The target is a hemerythrin domain-containing protein from a Gammaproteobacteria bacterium. Its site is a mostly helical surface, rich in methionine and bordered by polar side chains.

Target sequence: MSSDHKRCDGFFLDAEKAASKDDWPATQQAYQEFYPSMELHFTMEEKVLFPAFEQAQGSEMGPTQVMRHEHEQMRGLMRSMQNALDAEDKDTFLGEAETLLMFMQQHNAKEEMMLYPMADQLLADKSNQVISEMQTLAEE

Starting binder, a 76-residue miniprotein: SSLIEAIREAIEAVRNGNKRPMLEIARELLEEAKEQGASDQVIDRGERLVDFVELYDDREDFLIVLEFFLFFVERQ

Folding the sequences together gives this model.
Amino acid sequence: MSSDHKRCDGFFLDAEKAASKDDWPATQQAYQEFYPSMELHFTMEEKVLFPAFEQAQGSEMGPTQVMRHEHEQMRGLMRSMQNALDAEDKDTFLGEAETLLMFMQQHNAKEEMMLYPMADQLLADKSNQVISEMQTLAEE
Amino acid sequence: SSLIEAIREAIEAVRNGNKRPMLEIARELLEEAKEQGASDQVIDRGERLVDFVELYDDREDFLIVLEFFLFFVERQ
Repeated sequence: MSSDHKRCDGFFLDAEKAASKDDWPATQQAYQEFYPSMELHFTMEEKVLFPAFEQAQGSEMGPTQVMRHEHEQMRGLMRSMQNALDAEDKDTFLGEAETLLMFMQQHNAKEEMMLYPMADQLLADKSNQVISEMQTLAEE
Repeated sequence: SSLIEAIREAIEAVRNGNKRPMLEIARELLEEAKEQGASDQVIDRGERLVDFVELYDDREDFLIVLEFFLFFVERQ
């Protein structure tokens, strides 16, 4: 999962750089890599990792509920950025990109520093199954 | 346990507008975990809490990671 964060970040930064240069075809090309990659990342977590975590804890209330909420906030920004891109609205796109970048960095840090280590410990017996299920989604 | 109570008190203090530096609060909780003889896994989580606060200066994120830490400790 941490390497997936780096991959998504790379596509995002390419889009931001292209927009700053008013290169809208390059912005669209990079953002078309970012958006589906980020949505796949959310889907692997929401469909496989978070349910496995919640089942092992016997509750949906806890860290994974917070992360699900943050996914929805990030989806909102991602949609707004697509609209700005379609309108070639540089100021809106770059302003929202700055907001989303900060949000992603903090979100990913909470996962990498807190959630993933907790999941590794809690799900050690199921790790191969969880990894396999996420890989299946990635192959869609 | 007294670590759980310390974490809950820290969460409440931060929610209520506490002015202590967040890094001091995080380091105090890590030291409390060590003093209580907490497991290596709990100590590691506390170290990551401190690392997070060193990187990010955001009160709402601090509350979130405090709640994650509490959640983890409660299930040990």

All structures and binding effects here are computed, and none is an experimental measurement.

At the start, binder helix 4 lays Phe68 against target Pro63, Val66, Met67 and Met114, with binder Phe71 and Phe72 alongside. Binder helix 3 follows the target from Ala109 to Gln121, and the loop between these helices reaches target Gln106. Each trial alters the parent, meaning the best design so far.

## Trial 1: positions 68 and 71

With p.Phe68Val/p.Phe71Leu, predicted binding is much weaker. In the parent, Phe68 covers the nonpolar patch around target Met67, and Phe71 meets target Phe53, Gln57, Gly62 and Pro63. The variant cannot be placed reliably. Losing both rings probably removes too much packing, though their shares cannot be separated.

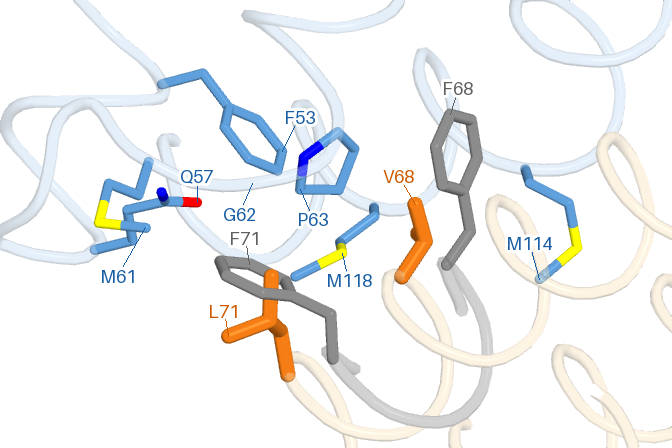
The p.Phe68Val/p.Phe71Leu swaps near target Phe53, Pro63 and Met114, with old side chains gray, new ones orange and target residues blue. Throughout, dashed lines are the polar contacts of just the one model drawn; the discussion ignores those that don't recur across predictions.

## Trial 2: position 55

The swap p.Leu55Lys is predicted to diminish binding. Leucine only grazes target Met113, and lysine finds no lasting partner, while binder Phe71 gains target Met118. These small changes explain little, although a charge may be unwelcome beside methionine.

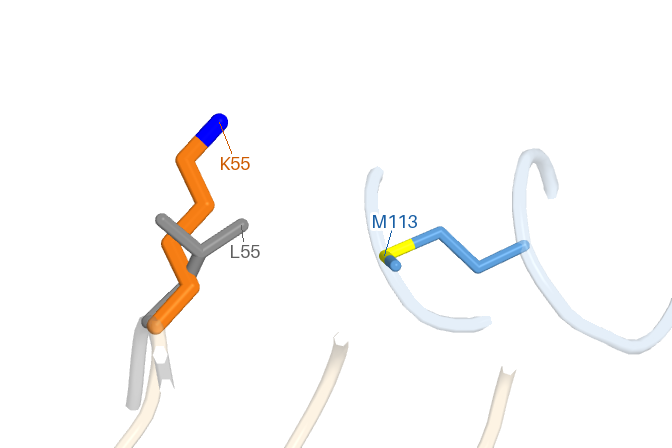
The p.Leu55Lys swap beside target Met113.

## Trial 3: positions 61 and 68

Together, p.Asp61Glu/p.Phe68Val are computed to be highly unfavorable. The parent's Asp61 forms a salt bridge with target Lys110 but lies near the like-charged target Glu70. No dependable binding arrangement emerges for the variant. Valine at 68 recurs from the first trial, making it the likelier cause without isolating it.

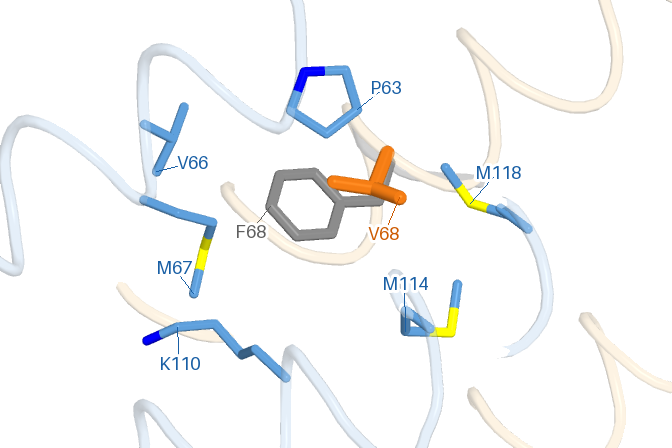
The p.Phe68Val swap, overlaid on the parent's pose, near target Pro63, Val66, Met67 and Met114.

## Trial 4: position 56

The loop swap p.Tyr56Asp is predicted to be very damaging. Tyrosine rests on target Gln106 and Ala109, whereas aspartate hardly reaches Gln106. A short, charged group presumably cannot replace the ring's cover over this uncharged surface.

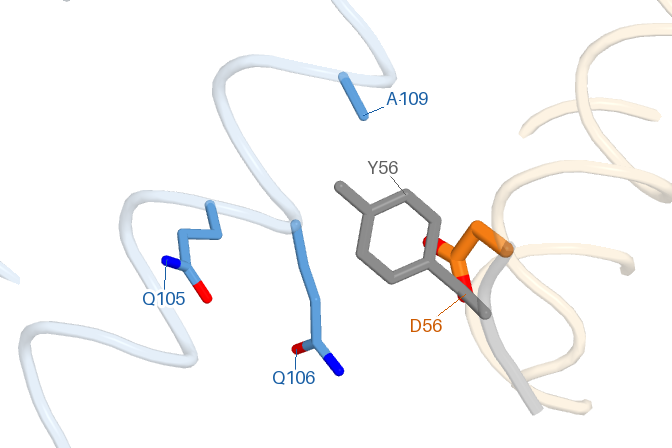
The p.Tyr56Asp swap with target Gln105, Gln106 and Ala109.

## Trial 5: positions 48 and 51

Predicted binding is weaker with p.Arg48Ile/p.Asp51Glu. Both original helix 3 residues skim the target; now Ile48 packs against target Met113 and Met114, and Glu51 against Met113. Binder Tyr56 loses target Gln106, but the contacts do not clearly explain why the added packing fails to pay.

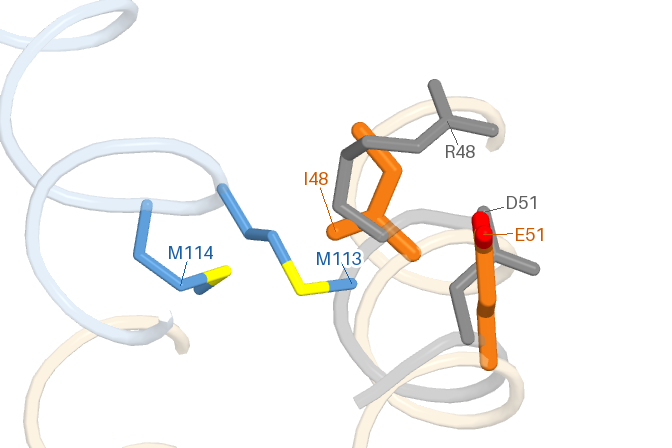
The p.Arg48Ile/p.Asp51Glu swaps beside target Met113 and Met114.

## Trial 6: position 48

The swap p.Arg48Asn is predicted to boost binding and is carried forward. Where arginine brushes target Met113 and Met114, asparagine sits against Met113 and hydrogen-bonds to its backbone. Binder Arg45 loses its own bond to that backbone, while binder Phe69 gains target Met114. The short amide seems well sized to reach the main chain with little loss of flexibility.

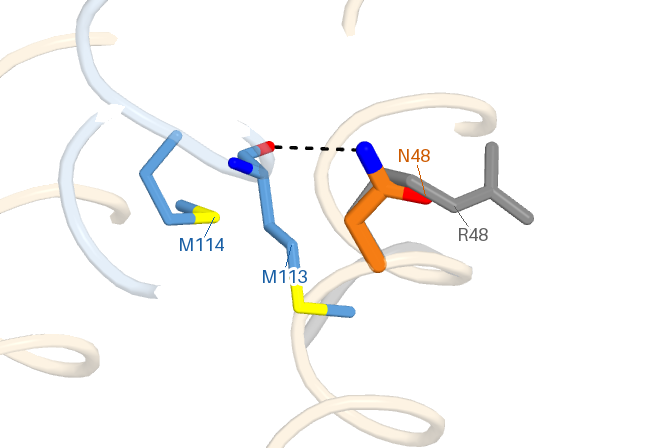
The p.Arg48Asn swap beside target Met113 and Met114.

## Trial 7: position 61

The swap p.Asp61Asn is computed to be favorable and joins the parent. Asparagine keeps the packing against target Gln106 and trades the salt bridge with target Lys110 for hydrogen bonds to both residues. The likely benefit is that a neutral amide retains polar partners without being repelled by target Glu70.

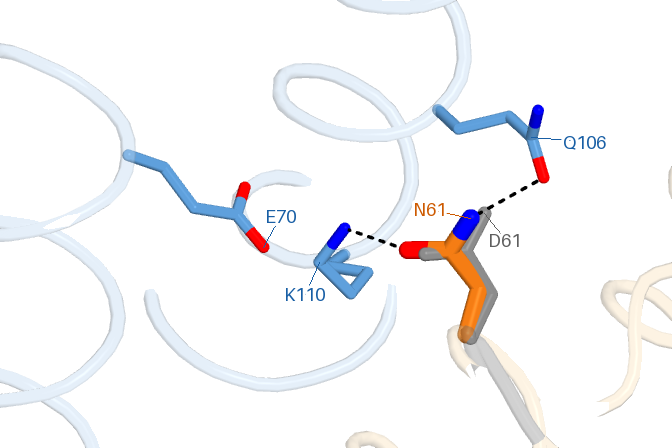
The p.Asp61Asn swap among target Glu70, Gln106 and Lys110.

## Trial 8: positions 45 and 48

The pair p.Arg45Leu/p.Asn48Pro is predicted to be harmful. In this parent, both Arg45 and Asn48 hydrogen-bond to the backbone of target Met113. Leucine instead touches target Met114 and Met118, and proline only leans on Met113. Losing both bonds is a plausible cost, and proline may also strain helix 3.

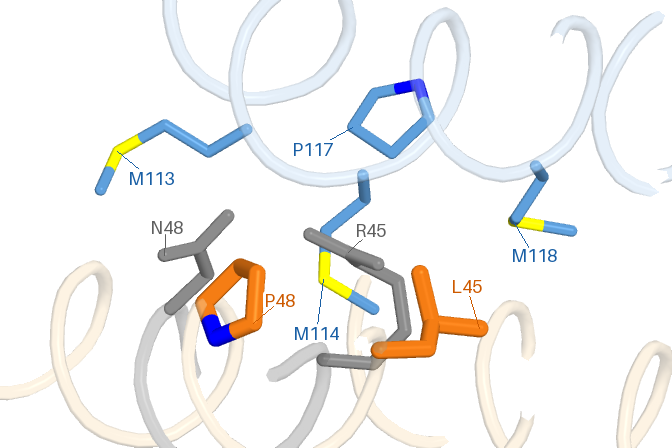
The p.Arg45Leu/p.Asn48Pro swaps along target Met113, Met114, Pro117 and Met118.

## Trial 9: positions 48 and 68

With p.Asn48Arg/p.Phe68Tyr, predicted binding is far weaker. Arginine contacts target Met113 and Pro117 but forfeits the backbone bond, undoing an earlier gain. Tyrosine bonds to the backbone of target Pro63 and reaches Met118, yet leaves Val66 and Met67. Its hydroxyl may pull the ring out of place, so both swaps could contribute.

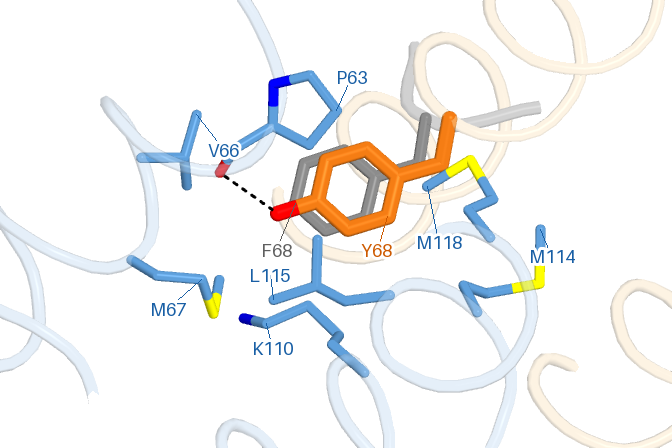
The p.Phe68Tyr swap among target Pro63, Val66, Met67, Met114 and Met118.

## Trial 10: position 56

The swap p.Tyr56Glu is computed to be unfavorable. The tyrosine's packing against target Gln105, Gln106 and Ala109 dwindles to glancing contact, and binder Phe71 and Gln76 lose target Met118 and Gln121, respectively. As with aspartate, an acid appears to cover this surface poorly.

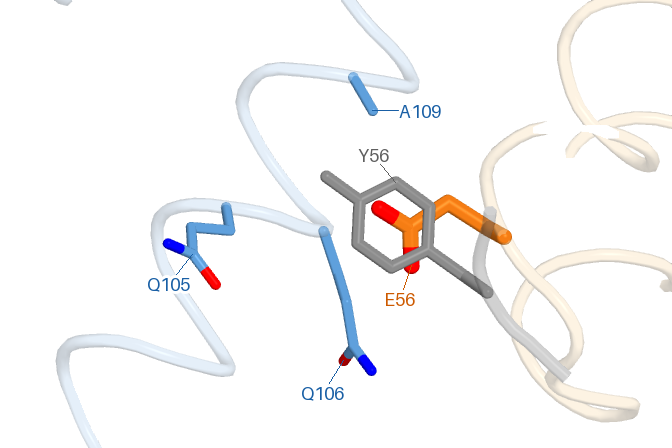
The p.Tyr56Glu swap with target Gln105, Gln106 and Ala109.

## Trial 11: positions 64 and 75

The pair p.Ile64Val/p.Arg75Tyr is predicted to be tolerated, with no clear gain, so the parent stays. Valine keeps isoleucine's contacts with target Val66 and Lys110. Tyrosine exchanges arginine's hydrogen bond to target Gln57 for packing against target Ala56 and Leu122. Gains and losses may simply balance.

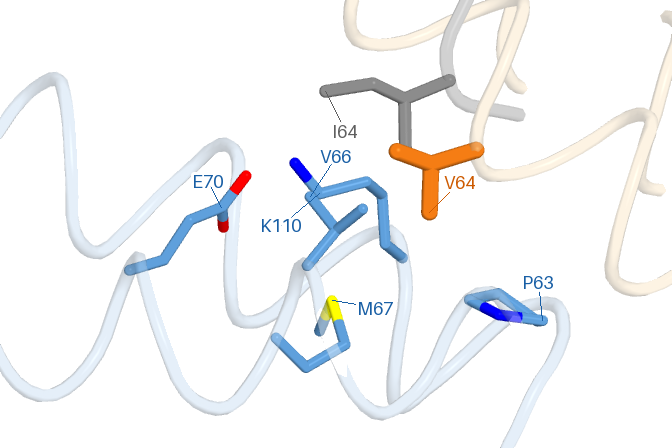
The p.Ile64Val swap near target Val66 and Lys110.

## Trial 12: positions 45 and 56

Predicted binding is stronger with p.Arg45Met/p.Tyr56Ile, and both swaps are kept. Methionine gives up the bond to the target Met113 backbone, retains Met114 and Pro117, and adds Met118. Isoleucine still covers target Gln106 and Ala109, though not Gln105. Nonpolar side chains plausibly suit both spots, but neither swap can be credited alone.

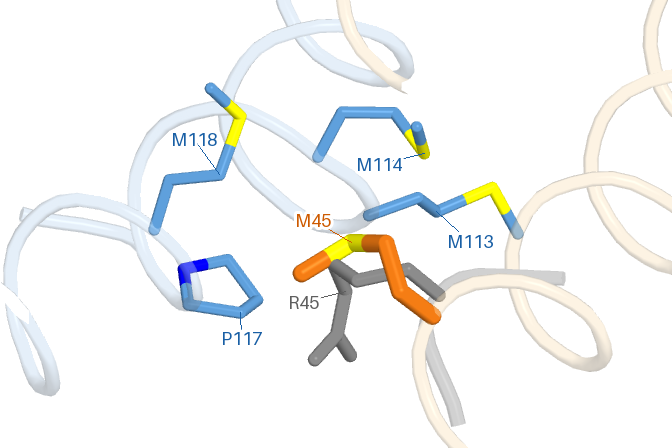
The p.Arg45Met swap along target Met113, Met114, Pro117 and Met118.

## Trial 13: positions 61 and 71

The pair p.Asn61Tyr/p.Phe71Tyr is predicted to diminish binding sharply. The binder shifts, and Tyr61 abandons target Gln106 for the Pro63, Val66, Met67 and Met114 patch that binder Phe68 holds in the parent. Tyr71 bonds to the target Ala56 backbone but keeps only Gln57 of its former partners, and binder Asn48 loses its backbone bond. Bulk at 61 may drive the displacement.

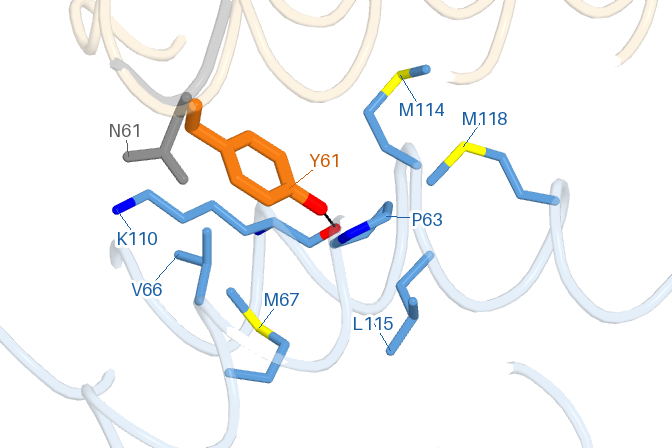
The p.Asn61Tyr swap near target Val66, Lys110 and Met114, with the parent overlaid on the new pose.

## Trial 14: position 68

The single swap p.Phe68Lys is predicted to be severely harmful. Phenylalanine spans target Pro63, Val66, Met67 and Met114, while the lysine variant has no trustworthy placement. Burying a charge among these nonpolar groups would probably be costly, on top of losing the ring.

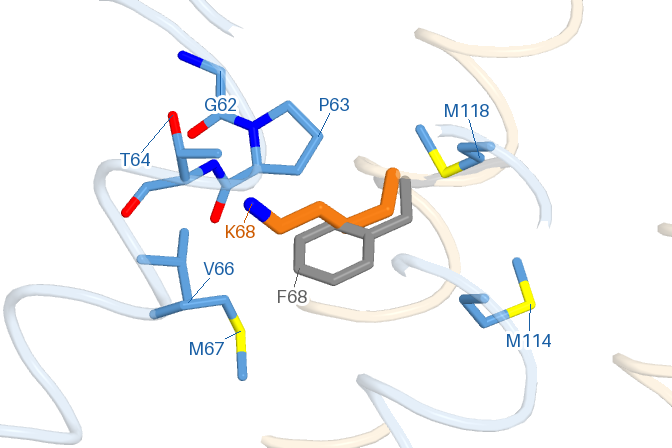
The p.Phe68Lys swap, overlaid on the parent's pose, near target Pro63, Val66, Met67 and Met114.

## Trial 15: positions 61 and 68

Combining p.Asn61Tyr/p.Phe68Ile is computed to be strongly unfavorable. The binder moves again, with Tyr61 leaving target Gln106 for the patch vacated by Phe68. Ile68 ends up against target Gln57, Pro63 and Met118, and binder Met45 loses target Met114 and Pro117. The repeated shift points to tyrosine at 61, although it is not tested alone.

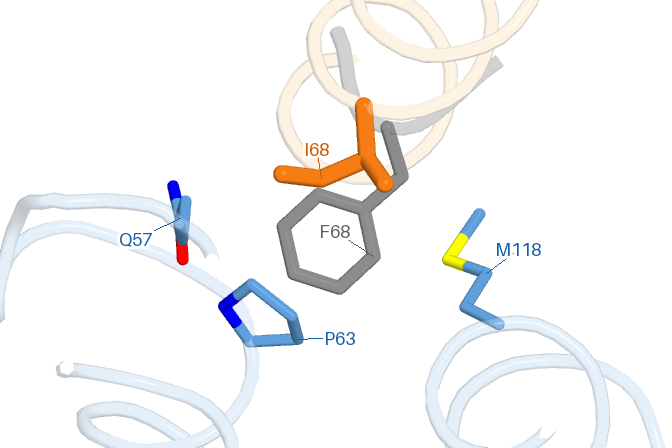
The p.Phe68Ile swap near target Gln57, Pro63 and Met118, with the parent overlaid on the new pose.

## Trial 16: position 71

The swap p.Phe71His is predicted to be harmless but no improvement, and is not kept. Histidine stays against target Pro63 and hydrogen-bonds to Gln57, giving up Phe53, Gly62 and Met118. The polar bond may compensate for the reduced packing.

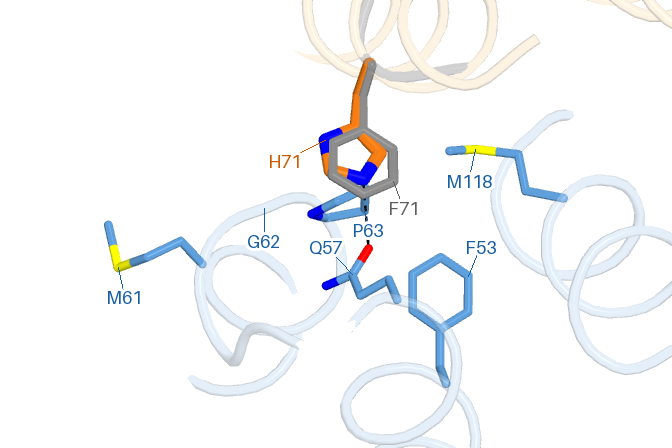
The p.Phe71His swap among target Phe53, Gln57, Pro63 and Met118.

## Trial 17: position 76

Predicted binding is essentially unchanged by p.Gln76Met, and the parent stands. The terminal glutamine bonds to target Gln121 in the starting design but has no persistent contact in this parent. Methionine finds none either, which fits the neutral result.

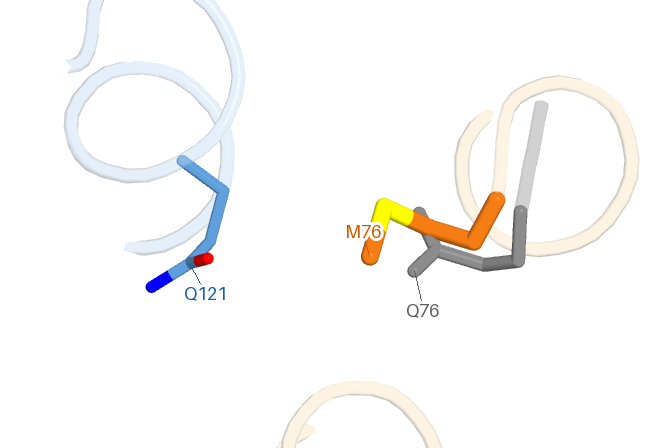
The p.Gln76Met swap with target Gln121.

## Trial 18: position 68

The swap p.Phe68Leu is predicted to be damaging. Leucine keeps target Pro63 and Met114 and adds Met118, but loses Val66 and Met67. Being hydrophobic seems insufficient here, as spanning the patch apparently takes the reach of a phenyl ring.

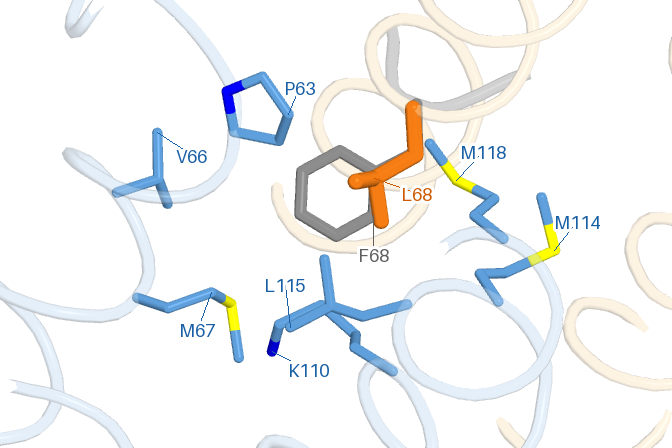
The p.Phe68Leu swap among target Pro63, Val66, Met67, Met114 and Met118.

## Trial 19: position 69

The swap p.Phe69Leu is predicted to be tolerated, without benefit, and is not adopted. Either side chain makes only marginal contact with target Met114, suggesting a peripheral role. Binder Met45 loses target Pro117 at no evident cost.

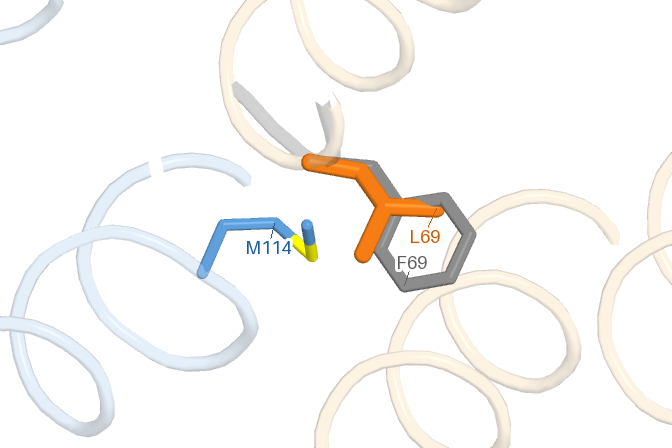
The p.Phe69Leu swap beside target Met114.

## The best design and what the target favors

The best design comes from trial 12 and carries p.Arg45Met/p.Arg48Asn/p.Tyr56Ile/p.Asp61Asn. Its predicted binding is much stronger than the starting binder's, and its interface is modelled with confidence.

Final sequence: SSLIEAIREAIEAVRNGNKRPMLEIARELLEEAKEQGASDQVIDMGENLVDFVELIDDRENFLIVLEFFLFFVERQ

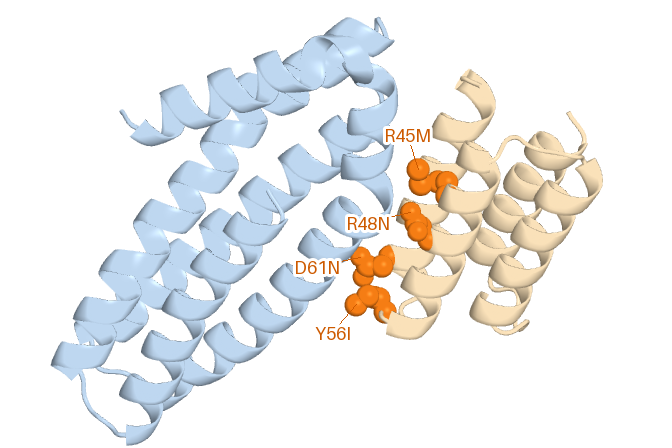
The final complex, with the target pale blue, the binder pale orange and side chains that differ from the start as orange spheres.

The predictions favor a nonpolar center built on binder Phe68, spanning target Pro63, Val66, Met67 and Met114. Binder Phe52, Ile64, Val65, Phe71 and Phe72 extend that packing, though positions 52, 65 and 72 are untested. Around it, they favor small neutral amides: Asn48 for the target Met113 backbone, and Asn61 for target Gln106 and Lys110. Methionine at 45 and isoleucine at 56 are favored as a pair. There is latitude at binder positions 69 and 76, and 71 accepts histidine.

The predictions argue against replacing Phe68, since every variant lacking it fares worse. On the binder they also disfavor acids at 56, lysine at 55 and negative charge at 61 and, on the evidence of paired swaps only, tyrosine at 61 and proline at 48.